# Substitutions in a nanobody directed at KaiC

The target is the KaiC domain of the circadian clock oscillator protein KaiC from Prochlorococcus marinus subsp. pastoris.

Target sequence: IRISSGVKDLDEMCGGGYFQDSIILATGATGTGKTMLVSKFIEDAYNNKERAILFAYEESRAQLNRNATSWGIDFEKMENEGLLKIICAYPESTGLEDHLQIIKSQINEFKPKRLAIDSLSALARGVSLNAFRQFVIGVTGYSKQEEIAGFFTNTAEEFMGSHSITDSHISTITDTILLLQYVEIKGEMARAINVFKMRGSWHDKRIREYIITGQGPEIKDSFSNFEQIFSGAPHRVISDQSIPNVFKGIEKN

Starting nanobody, numbered sequentially along the chain: EVQLVESGGGLVQPGGSLRLSCAASGFTFSDYNMSWVRQAPGKGLEWIGTILVSGKPFYNPSLKSLVTISRDNSKNTLYLQMNSLRAEDTATYYCAASPKDNRYLFGFGFDYWGQGTTVTVSS

Co-folded model of the target and the binder:
């Protein structure tokens, strides 16, 4: 069973949307639109009268509401109607095992159909690779057991450190991987989105340009620009090898 | 041996300005795109901007032209000018190098990284 990402063009790129019981990972640098995609994912649940829960480890509730409003999404209304629950927490407030138990408890209480975590990279900082891996296994296993679609975000800082979420194990348990990047095309900066992985479905393998608007993302067809992105090194960066680099965390010196 | 060495960090008052330098050695500087990246305490890496071999800079839109990146290929040096500094600009600032044919501005294909220089914005 397919569910919409909340973005028509992205659904087409995924061969008709996400799967109902799947884990989606969106990765990219700050400002590329990961939280916007989370917000569209949540908005689609609301439009279908389904409950969604968001665990926010990067931004305050006020920041989340302000950002969503800039994309035409009213989180306060969704919460007042009982269809959205936002849990804001500091990653360092407790250990990963406690965060996992909180997530499980809130899911059991609220019974959502969609789960979002923004971000996994915030939870990865300052913990061992093994602890983080067990956390991800635990949350994804529980989400699949409860037939919940999970949307998790990650930032590009994973290129720098030893707290890597780019371990091949995380890659194997995620069903859909979206890459959001800043690229140079013909002397201009652009935002690019790529469905890097889509388990069990056809997906558009092209890298597509997109812009951020007051109504969310607008995905463009930039086939003529694709070859310039791949000239030289970019092909190697987009391979399976690049996934490990994207998920590595930063270890404190 | 390749080295990227950042300098110019330190304590600065809110509203102040600071210029960071990154001295490069051990590779052909003019063949590399150069980037600035920062990490605030307890936060992840934030891309500041990238300057191409051509001298054309690109900036993270979130920083709203608060910064200027320049390079001097004759001195193998990359620069970051920061103005109107705020407390949230407190971070360790890193320079990084990627091959000139890499079209990704951040995240992929950075061959070399510096050790970082610390900027503290505080009264």
């Amino acid at each position: 069973i397919r569910i919409s990402s909340g973005v028509k063009d992205l659904d087409e790129m995924c061969g008709g949307g996400y799967f109902q019981d799947s884990i989606i990972l969106a990765t990219g640098a700050t400002g590329t639109g990961k939280t916007m995609l989370v917000s569209k994912f949540i908005e689609d649940a609301y439009n279908n009268k389904e409950r969604a829960i968001l665990f926010a480890y990067e931004e305050s509730r006020a920041q989340l509401n302000r950002n969503a409003t800039s994309w035409g999404i009213d989180f306060e209304k969704m919460e007042n109607e009982g269809l959205l629950k936002i849990i804001c927490a500091y990653p360092e407030s407790t250990g990963l095992e406690d965060h996992l138990q909180i997530i499980k408890s809130q899911i059991n209480e609220f019974k959502p159909k969609r789960l979002a975590i923004d971000s996994l990279s915030a939870l990865a900082r300052g913990v061992s690779l093994n602890a983080f891996r067990q956390f991800v296994i635990g949350v994804t296993g529980y989400s699949k057991q409860e037939e919940i679609a999970g949307f998790f975000t990650n930032t590009a800082e994973e290129f720098m450190g030893s707290h890597s979420i780019t371990d091949s194990h995380i890659s194997t348990i995620t069903d859909t991987i979206l890459l959001l990047q800043y690229v140079e095309i013909k002397g201009e900066m652009a935002r690019a989105i790529n469905v890097f992985k889509m388990r069990g479905s056809w997906h558009d393998k092209r890298i597509r340009e997109y812009i951020i608007t007051g109504q969310g993302p607008e995905i463009k067809d930039s086939f003529s620009n694709f070859e310039q992105i791949f000239s030289g090194a970019p092909h190697r960066v987009i391979s399976d090898q690049s996934i490990p680099n994207v998920f590595k965390g930063i270890e404190k010196n | 041996e390749v080295q990227l060495v950042e300098s110019g960090g330190g304590l600065v008052q809110p509203g102040g300005s600071l210029r960071l330098s990154c001295a490069a050695s051990g590779f052909t500087f003019s063949d590399y795109n150069m980037s600035w990246v920062r990490q605030a305490p307890g936060k992840g890496l934030e891309w500041i901007g990238t300057i191409l071999v051509s001298g054309k800079p690109f900036y993270n839109p979130s920083l709203k032209s608060l910064v200027t990146i320049s390079r001097d290929n004759s001195k193998n040096t990359l620069y970051l000018q920061m103005n109107s500094l705020r407390a949230e600009d407190t971070a360790t600032y890193y320079c990084a190098a990627s091959p000139k044919d890499n079209r990704y501005l951040f995240g992929f294909g950075f061959d070399y990284w510096g050790q970082g220089t610390t900027v503290t914005v505080s009264s």

All structures and outcomes below are computed predictions, not experimental measurements.

## 1. Phe58Tyr + Arg103Glu + Leu105Ile

The starting nanobody is the first reference, the design to beat. Its CDR2 residue Phe58 rests against target Glu184, Gly187, Glu188 and Met189. In CDR3, Arg103 forms a salt bridge and a backbone hydrogen bond with target Glu184, while Leu105 pairs its backbone with target Tyr182 and packs around it.

Under these substitutions, predicted affinity goes down sharply. No reliable pose emerges. Placing a carboxylate beside target Glu184 is a plausible cause, but the three effects cannot be separated.

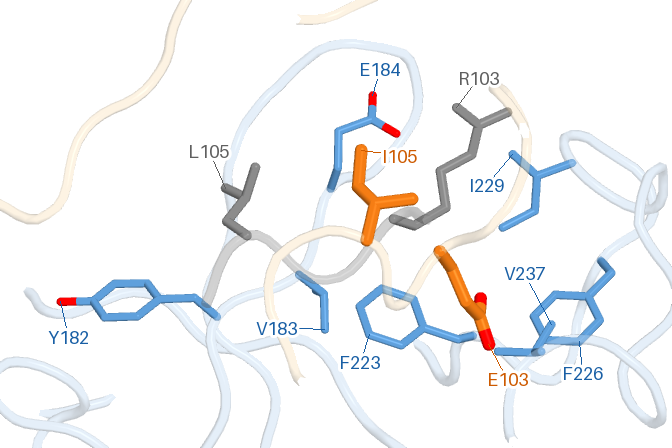
Arg103Glu and Leu105Ile near target Tyr182, Val183 and Glu184, with old side chains gray, new ones orange and target residues blue. In every panel, a dashed line is a polar contact in that particular model; some don't hold up in repeat predictions, and the text doesn't count them.

## 2. Arg103Phe

Binder Arg103, which touches target Ile229 as well as Glu184, now changes alone.

The mutant is classified as strongly affinity-reducing in the prediction, and its placement is uncertain. Phenylalanine offers hydrophobic surface but no charge, which suggests that arginine's flexible, cationic side chain matters here.

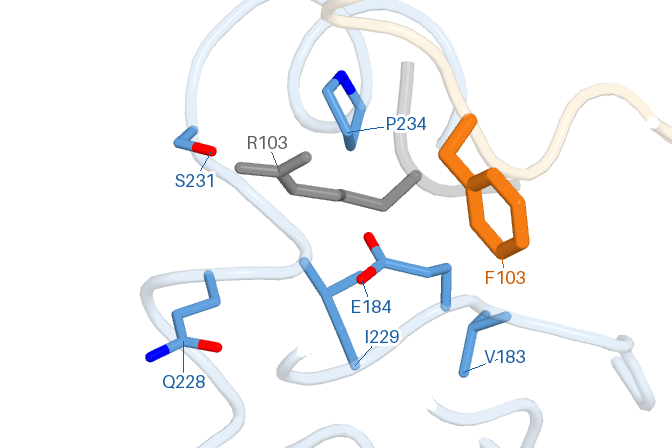
Arg103Phe, superimposed on the reference pose, near target Val183, Glu184 and Ile229.

## 3. Tyr104Ser + Phe108Met + Gly109Asn

In CDR3, Tyr104 lies against target Gln181, Val183, Pro234 and Ile238. Binder Phe108 meets target Gln181 and Val246, and Gly109 grazes target Val237.

In this variant, predicted recognition is far poorer than in the reference. There is no dependable pose to inspect, although removing two aromatic rings may cost considerable packing.

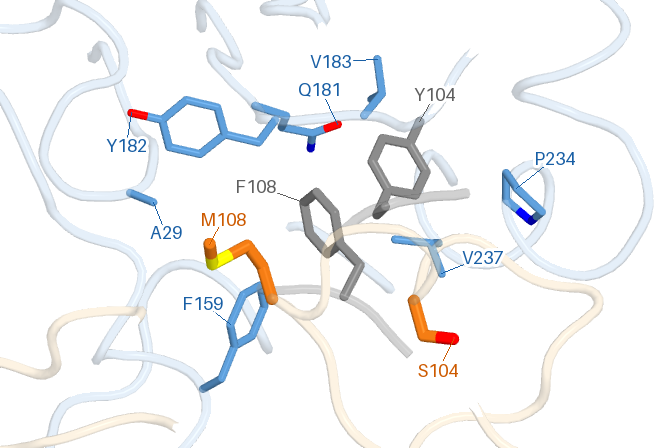
Phe108Met and Tyr104Ser, superimposed on the reference pose, near target Phe159, Gln181 and Pro234.

## 4. Leu52Arg + Asp101Glu + Phe110Met

Leu52 in CDR2 sits against target Glu184. In CDR3, Asp101 contacts target Gly232, and Phe110 has no lasting target contact.

Under these substitutions, predicted affinity goes up, and the variant becomes the reference. The pose shifts: Arg52 forms a salt bridge with target Glu184, Glu101 only brushes target Ile229, and Met110 still lacks a steady partner. Replacing a hydrocarbon with a positive charge beside a carboxylate is an attractive explanation, though it is never tested alone.

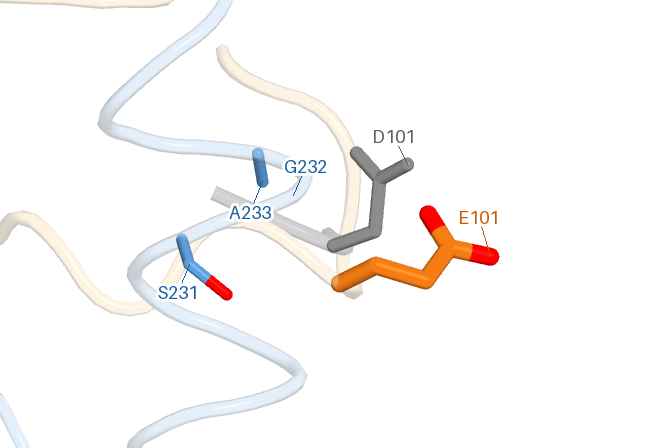
Asp101Glu beside target Ser231, Gly232 and Ala233.

## 5. Phe108Thr

In the new reference, binder Phe108 nestles among target Leu179, Gln181, Val237 and Ile238.

The predicted classification is affinity-reducing, so the reference stands. In a shifted pose, Thr108 hydrogen-bonds to target Gln181 but loses the ring's packing. A small polar group apparently cannot replace a large nonpolar one among these mostly aliphatic neighbors.

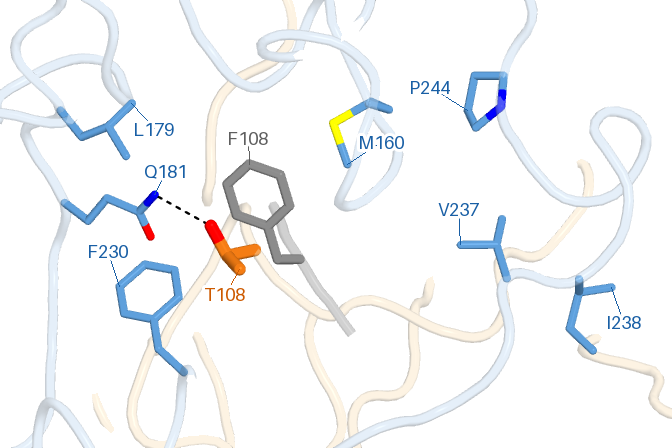
Phe108Thr among target Leu179, Gln181, Val237 and Ile238.

## 6. Arg103Glu + Tyr104Phe + Phe108Leu

Binder Arg103 now leans on target Phe226 and Ile229 while pairing backbones with Glu184. Binder Tyr104 contacts target Gln181, Val183 and Pro234, and Phe108 occupies the patch just described.

In this variant, modelled recognition is poorer than in the reference. The nanobody moves, and Glu103 keeps the backbone bond but loses the packing. Phe104 exchanges target Pro234 for Ile207, while Leu108 meets target Met160 and makes a backbone hydrogen bond to Gln181. Gains elsewhere, including hydrogen bonds from binder Lys43 to target Glu58 and Arg125, seem insufficient to compensate.

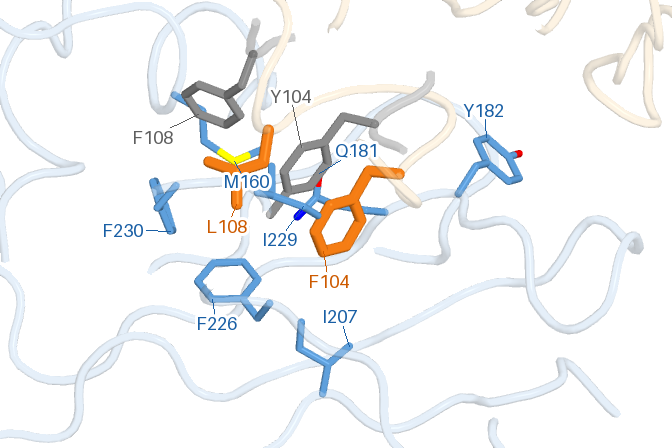
Phe108Leu and Tyr104Phe near target Met160, Gln181 and Ile207.

## 7. Tyr104Ser + Gly107Phe + Gly109Thr

Binder Tyr104 covers target Gln181, Val183 and Pro234. The CDR3 residues Gly107 and Gly109 lightly touch target Met160 and Val237, respectively.

Under these substitutions, computed affinity goes down, and none is kept. In the altered pose, Ser104 hydrogen-bonds to target Gln181 and Thr109 rests on target Val237, while Phe107 merely skims the surface. Lost packing at position 104 or lost glycine flexibility could be responsible.

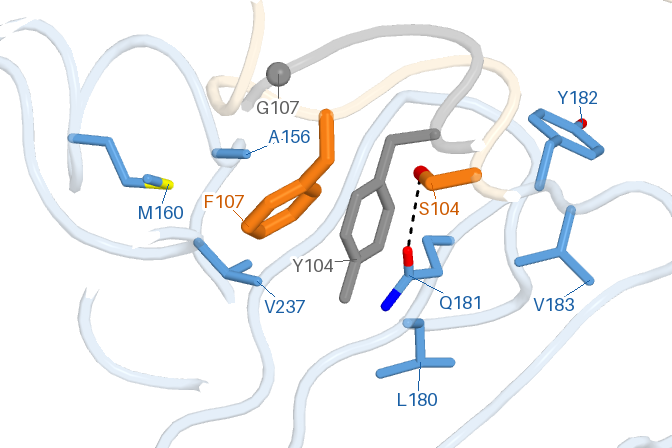
Tyr104Ser and Gly107Phe near target Ala156, Met160, Gln181 and Val183.

## 8. Arg103Phe + Leu105Gln + Tyr112Glu

Binder Arg103 and Leu105 pair with the target backbone at Glu184 and Tyr182, and the leucine also packs against target Tyr182, Val183 and Met189. Tyr112, in CDR3, makes no persistent target contact.

This mutant is predicted to be strongly affinity-reducing and yields no trustworthy pose. Arg103Phe was already unfavorable alone, and a polar glutamine on a hydrophobic surface may add to the penalty.

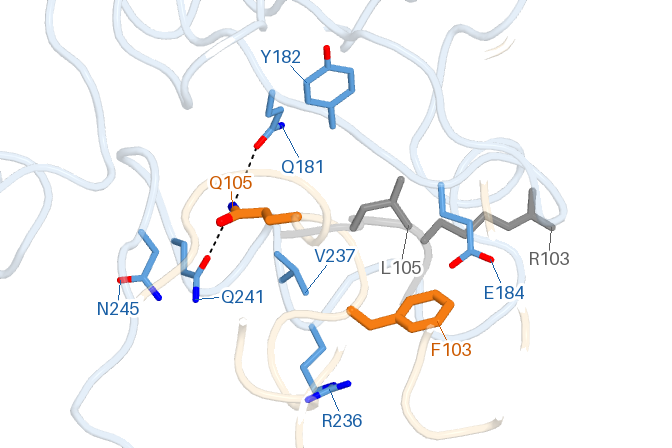
Leu105Gln and Arg103Phe near target Gln181, Tyr182 and Glu184.

## 9. Arg103Thr + Tyr104Arg + Leu105Gln

These consecutive CDR3 residues run along the target strand from Gln181 to Glu184, combining backbone pairing with side-chain packing.

In this variant, recognition is expected to be far poorer than in the reference, which is retained. Without a reliable pose the cause stays open, but an arginine one position along does not rescue this combination.

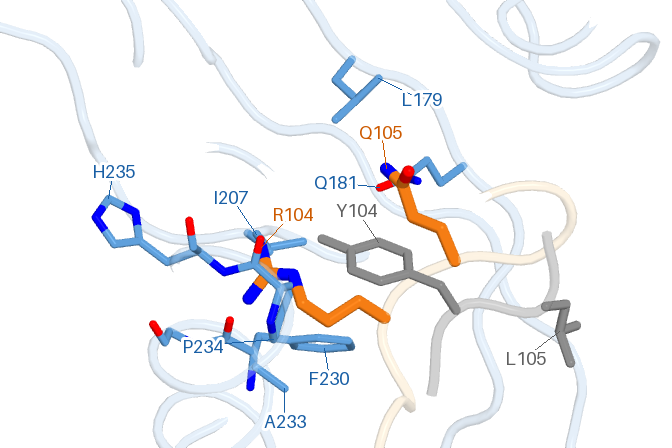
Tyr104Arg and Leu105Gln, superimposed on the reference pose, near target Gln181, Ile207 and Phe230.

## 10. Phe58Leu

Binder Phe58 spans target Glu184, Gly187, Glu188 and Met189.

Under Phe58Leu, predicted affinity goes up, giving a new reference. Leu58 retains only target Glu184 and Glu188, and the nanobody resettles. Its framework gains hydrogen bonds from Gln39 to target Glu157 and from the Leu45 backbone to target Thr30. Binder Leu105 adds packing on target Glu184, while Pro61 leaves target Tyr182. The benefit probably comes from this repositioning, since local contact shrinks.

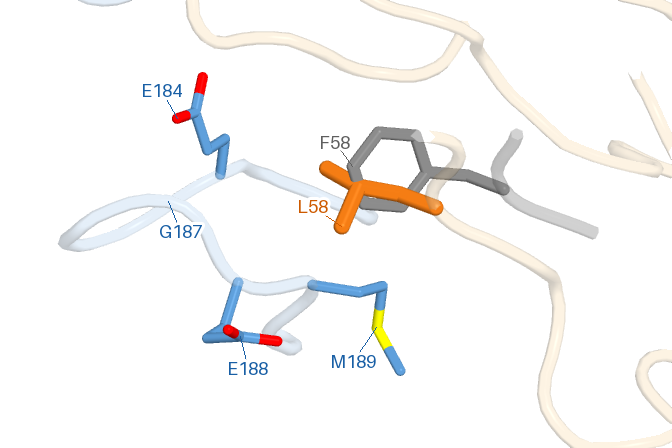
Phe58Leu beside target Glu184, Gly187, Glu188 and Met189.

## 11. Phe106Val

Phe106, in CDR3, rests on Ala29 in a target loop.

The computed classification is strongly affinity-reducing, with no well-defined pose, so Phe106 stays. Its modest contact hardly explains so large an effect. Valine, shorter and β-branched, may both fail to reach the target and disturb the shape of CDR3.

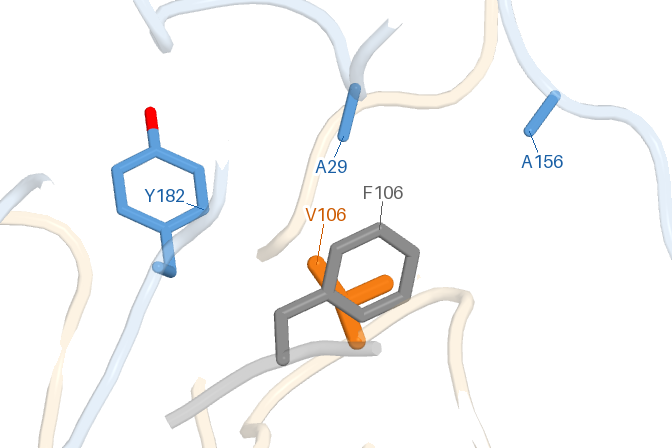
Phe106Val near target Ala29, Ala156 and Tyr182.

## 12. Leu58Phe + Asn102Ser + Phe108Gly

Binder Leu58 contacts target Glu184 and Glu188, and Asn102 in CDR3 has no stable target partner. In this reference, binder Phe108 only grazes target Phe159 and Arg236.

In this variant, predicted recognition is far poorer than in the reference. Phe58 recovers its earlier contacts, but the pose changes, breaking the hydrogen bond from binder Gln39 to target Glu157 and the salt bridge from binder Lys56 to target Glu188. Glycine at position 108 may loosen CDR3, even though the ring it replaces made little contact.

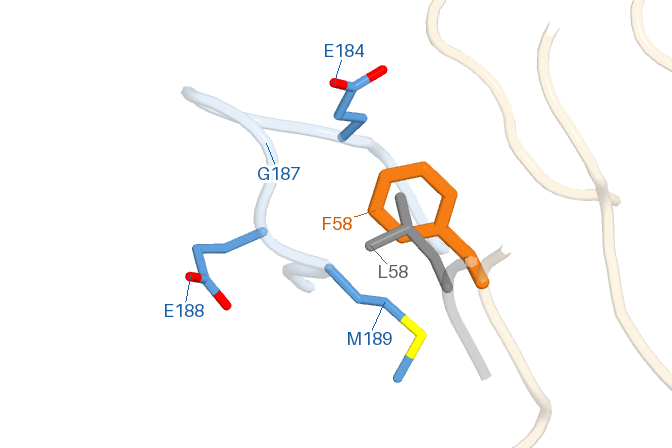
Leu58Phe beside target Glu184, Gly187, Glu188 and Met189.

## 13. Leu58Phe + Asn102Ser + Tyr104Leu

The same substitutions at binder positions 58 and 102 now accompany one at Tyr104, which lies against target Gln181, Val183, Ile229 and Phe230.

The mutant is classified as affinity-enhancing in the prediction and becomes the reference. Leu104 keeps only target Gln181, Ser102 has no steady contact, and binder Lys56 again loses its salt bridge. However, the shifted pose lets binder Phe106 pair backbones with target Tyr182, the Phe108 backbone bond to target Gln181, and Leu45 pack against target Ala156. The smaller residue at 104 may let CDR3 fit the strand more closely. The contrast with variant 12 points to Leu104, the retained Phe108, or both.

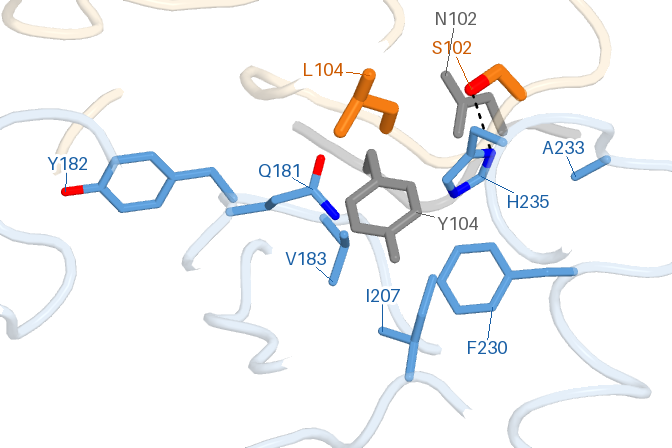
Tyr104Leu and Asn102Ser near target Gln181, Val183 and Phe230.

## 14. Ser54Asp

Ser54, in CDR2, makes no sustained contact with the target.

Under Ser54Asp, predicted affinity holds about steady, and the substitution is not carried forward. Asp54 likewise finds no partner, which probably explains the result. A salt bridge appears between binder Arg103 and target Glu184 without a clear net gain.

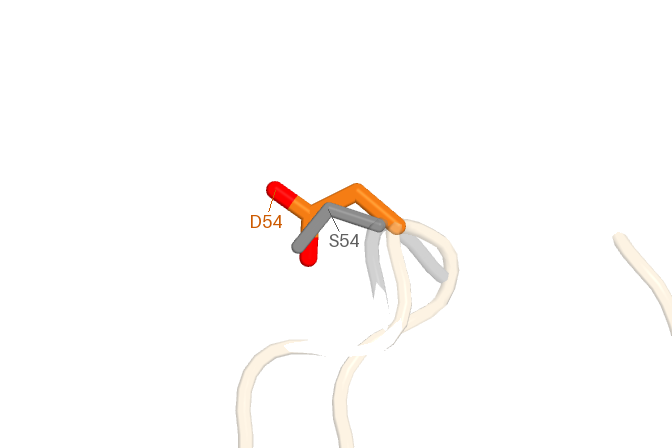
Ser54Asp, with no target residue near enough to be shown.

## The resulting design

Variant 13 is the best overall, with predicted binding far better than that of the starting nanobody and a confidently modelled interface. It carries Leu52Arg + Asp101Glu + Asn102Ser + Tyr104Leu + Phe110Met, and position 58 has returned to phenylalanine.

Final sequence: EVQLVESGGGLVQPGGSLRLSCAASGFTFSDYNMSWVRQAPGKGLEWIGTIRVSGKPFYNPSLKSLVTISRDNSKNTLYLQMNSLRAEDTATYYCAASPKESRLLFGFGMDYWGQGTTVTVSS

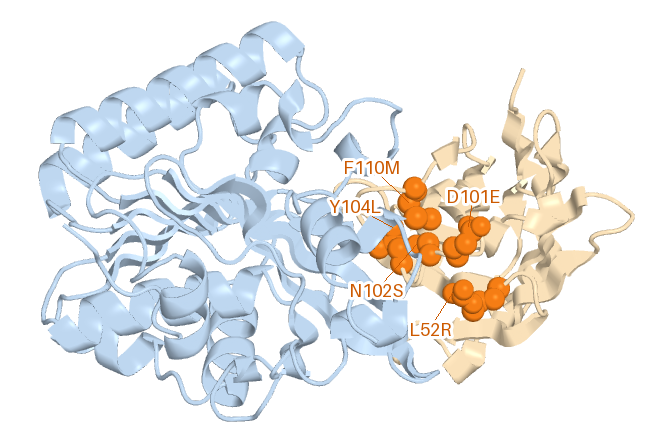
The final complex, with the target pale blue, the binder pale orange and side chains that differ from the start as orange spheres.

## What this target wants from a binder

The predictions favor a CDR3 that hydrogen-bonds through its backbone to the target strand from Gln181 to Glu184. Within that loop they favor arginine at 103, leucine at 105 against target Tyr182, Val183 and Met189, and aromatic rings at 106 and 108 near target Phe159. Position 104 need not be aromatic, since leucine serves in the best combination.

In CDR2, the favored design places a positive charge at 52 opposite target Glu184 and a hydrophobic residue at 58, where leucine does better than phenylalanine in the only isolated comparison. The framework also contributes, although it was never varied: Gln39 bonds to target Glu157, Trp47 covers target Tyr182 and Met189, and Leu45, Tyr94 and Trp113 gather around target Met160.

The predictions disfavor replacing binder Arg103 or shrinking Phe106 or Phe108. Variants that alter Leu105, or put serine or arginine at 104, also fare poorly, though always alongside other substitutions. In particular, neither variant that trades an aromatic ring for a small polar side chain bonded to target Gln181 preserves predicted affinity.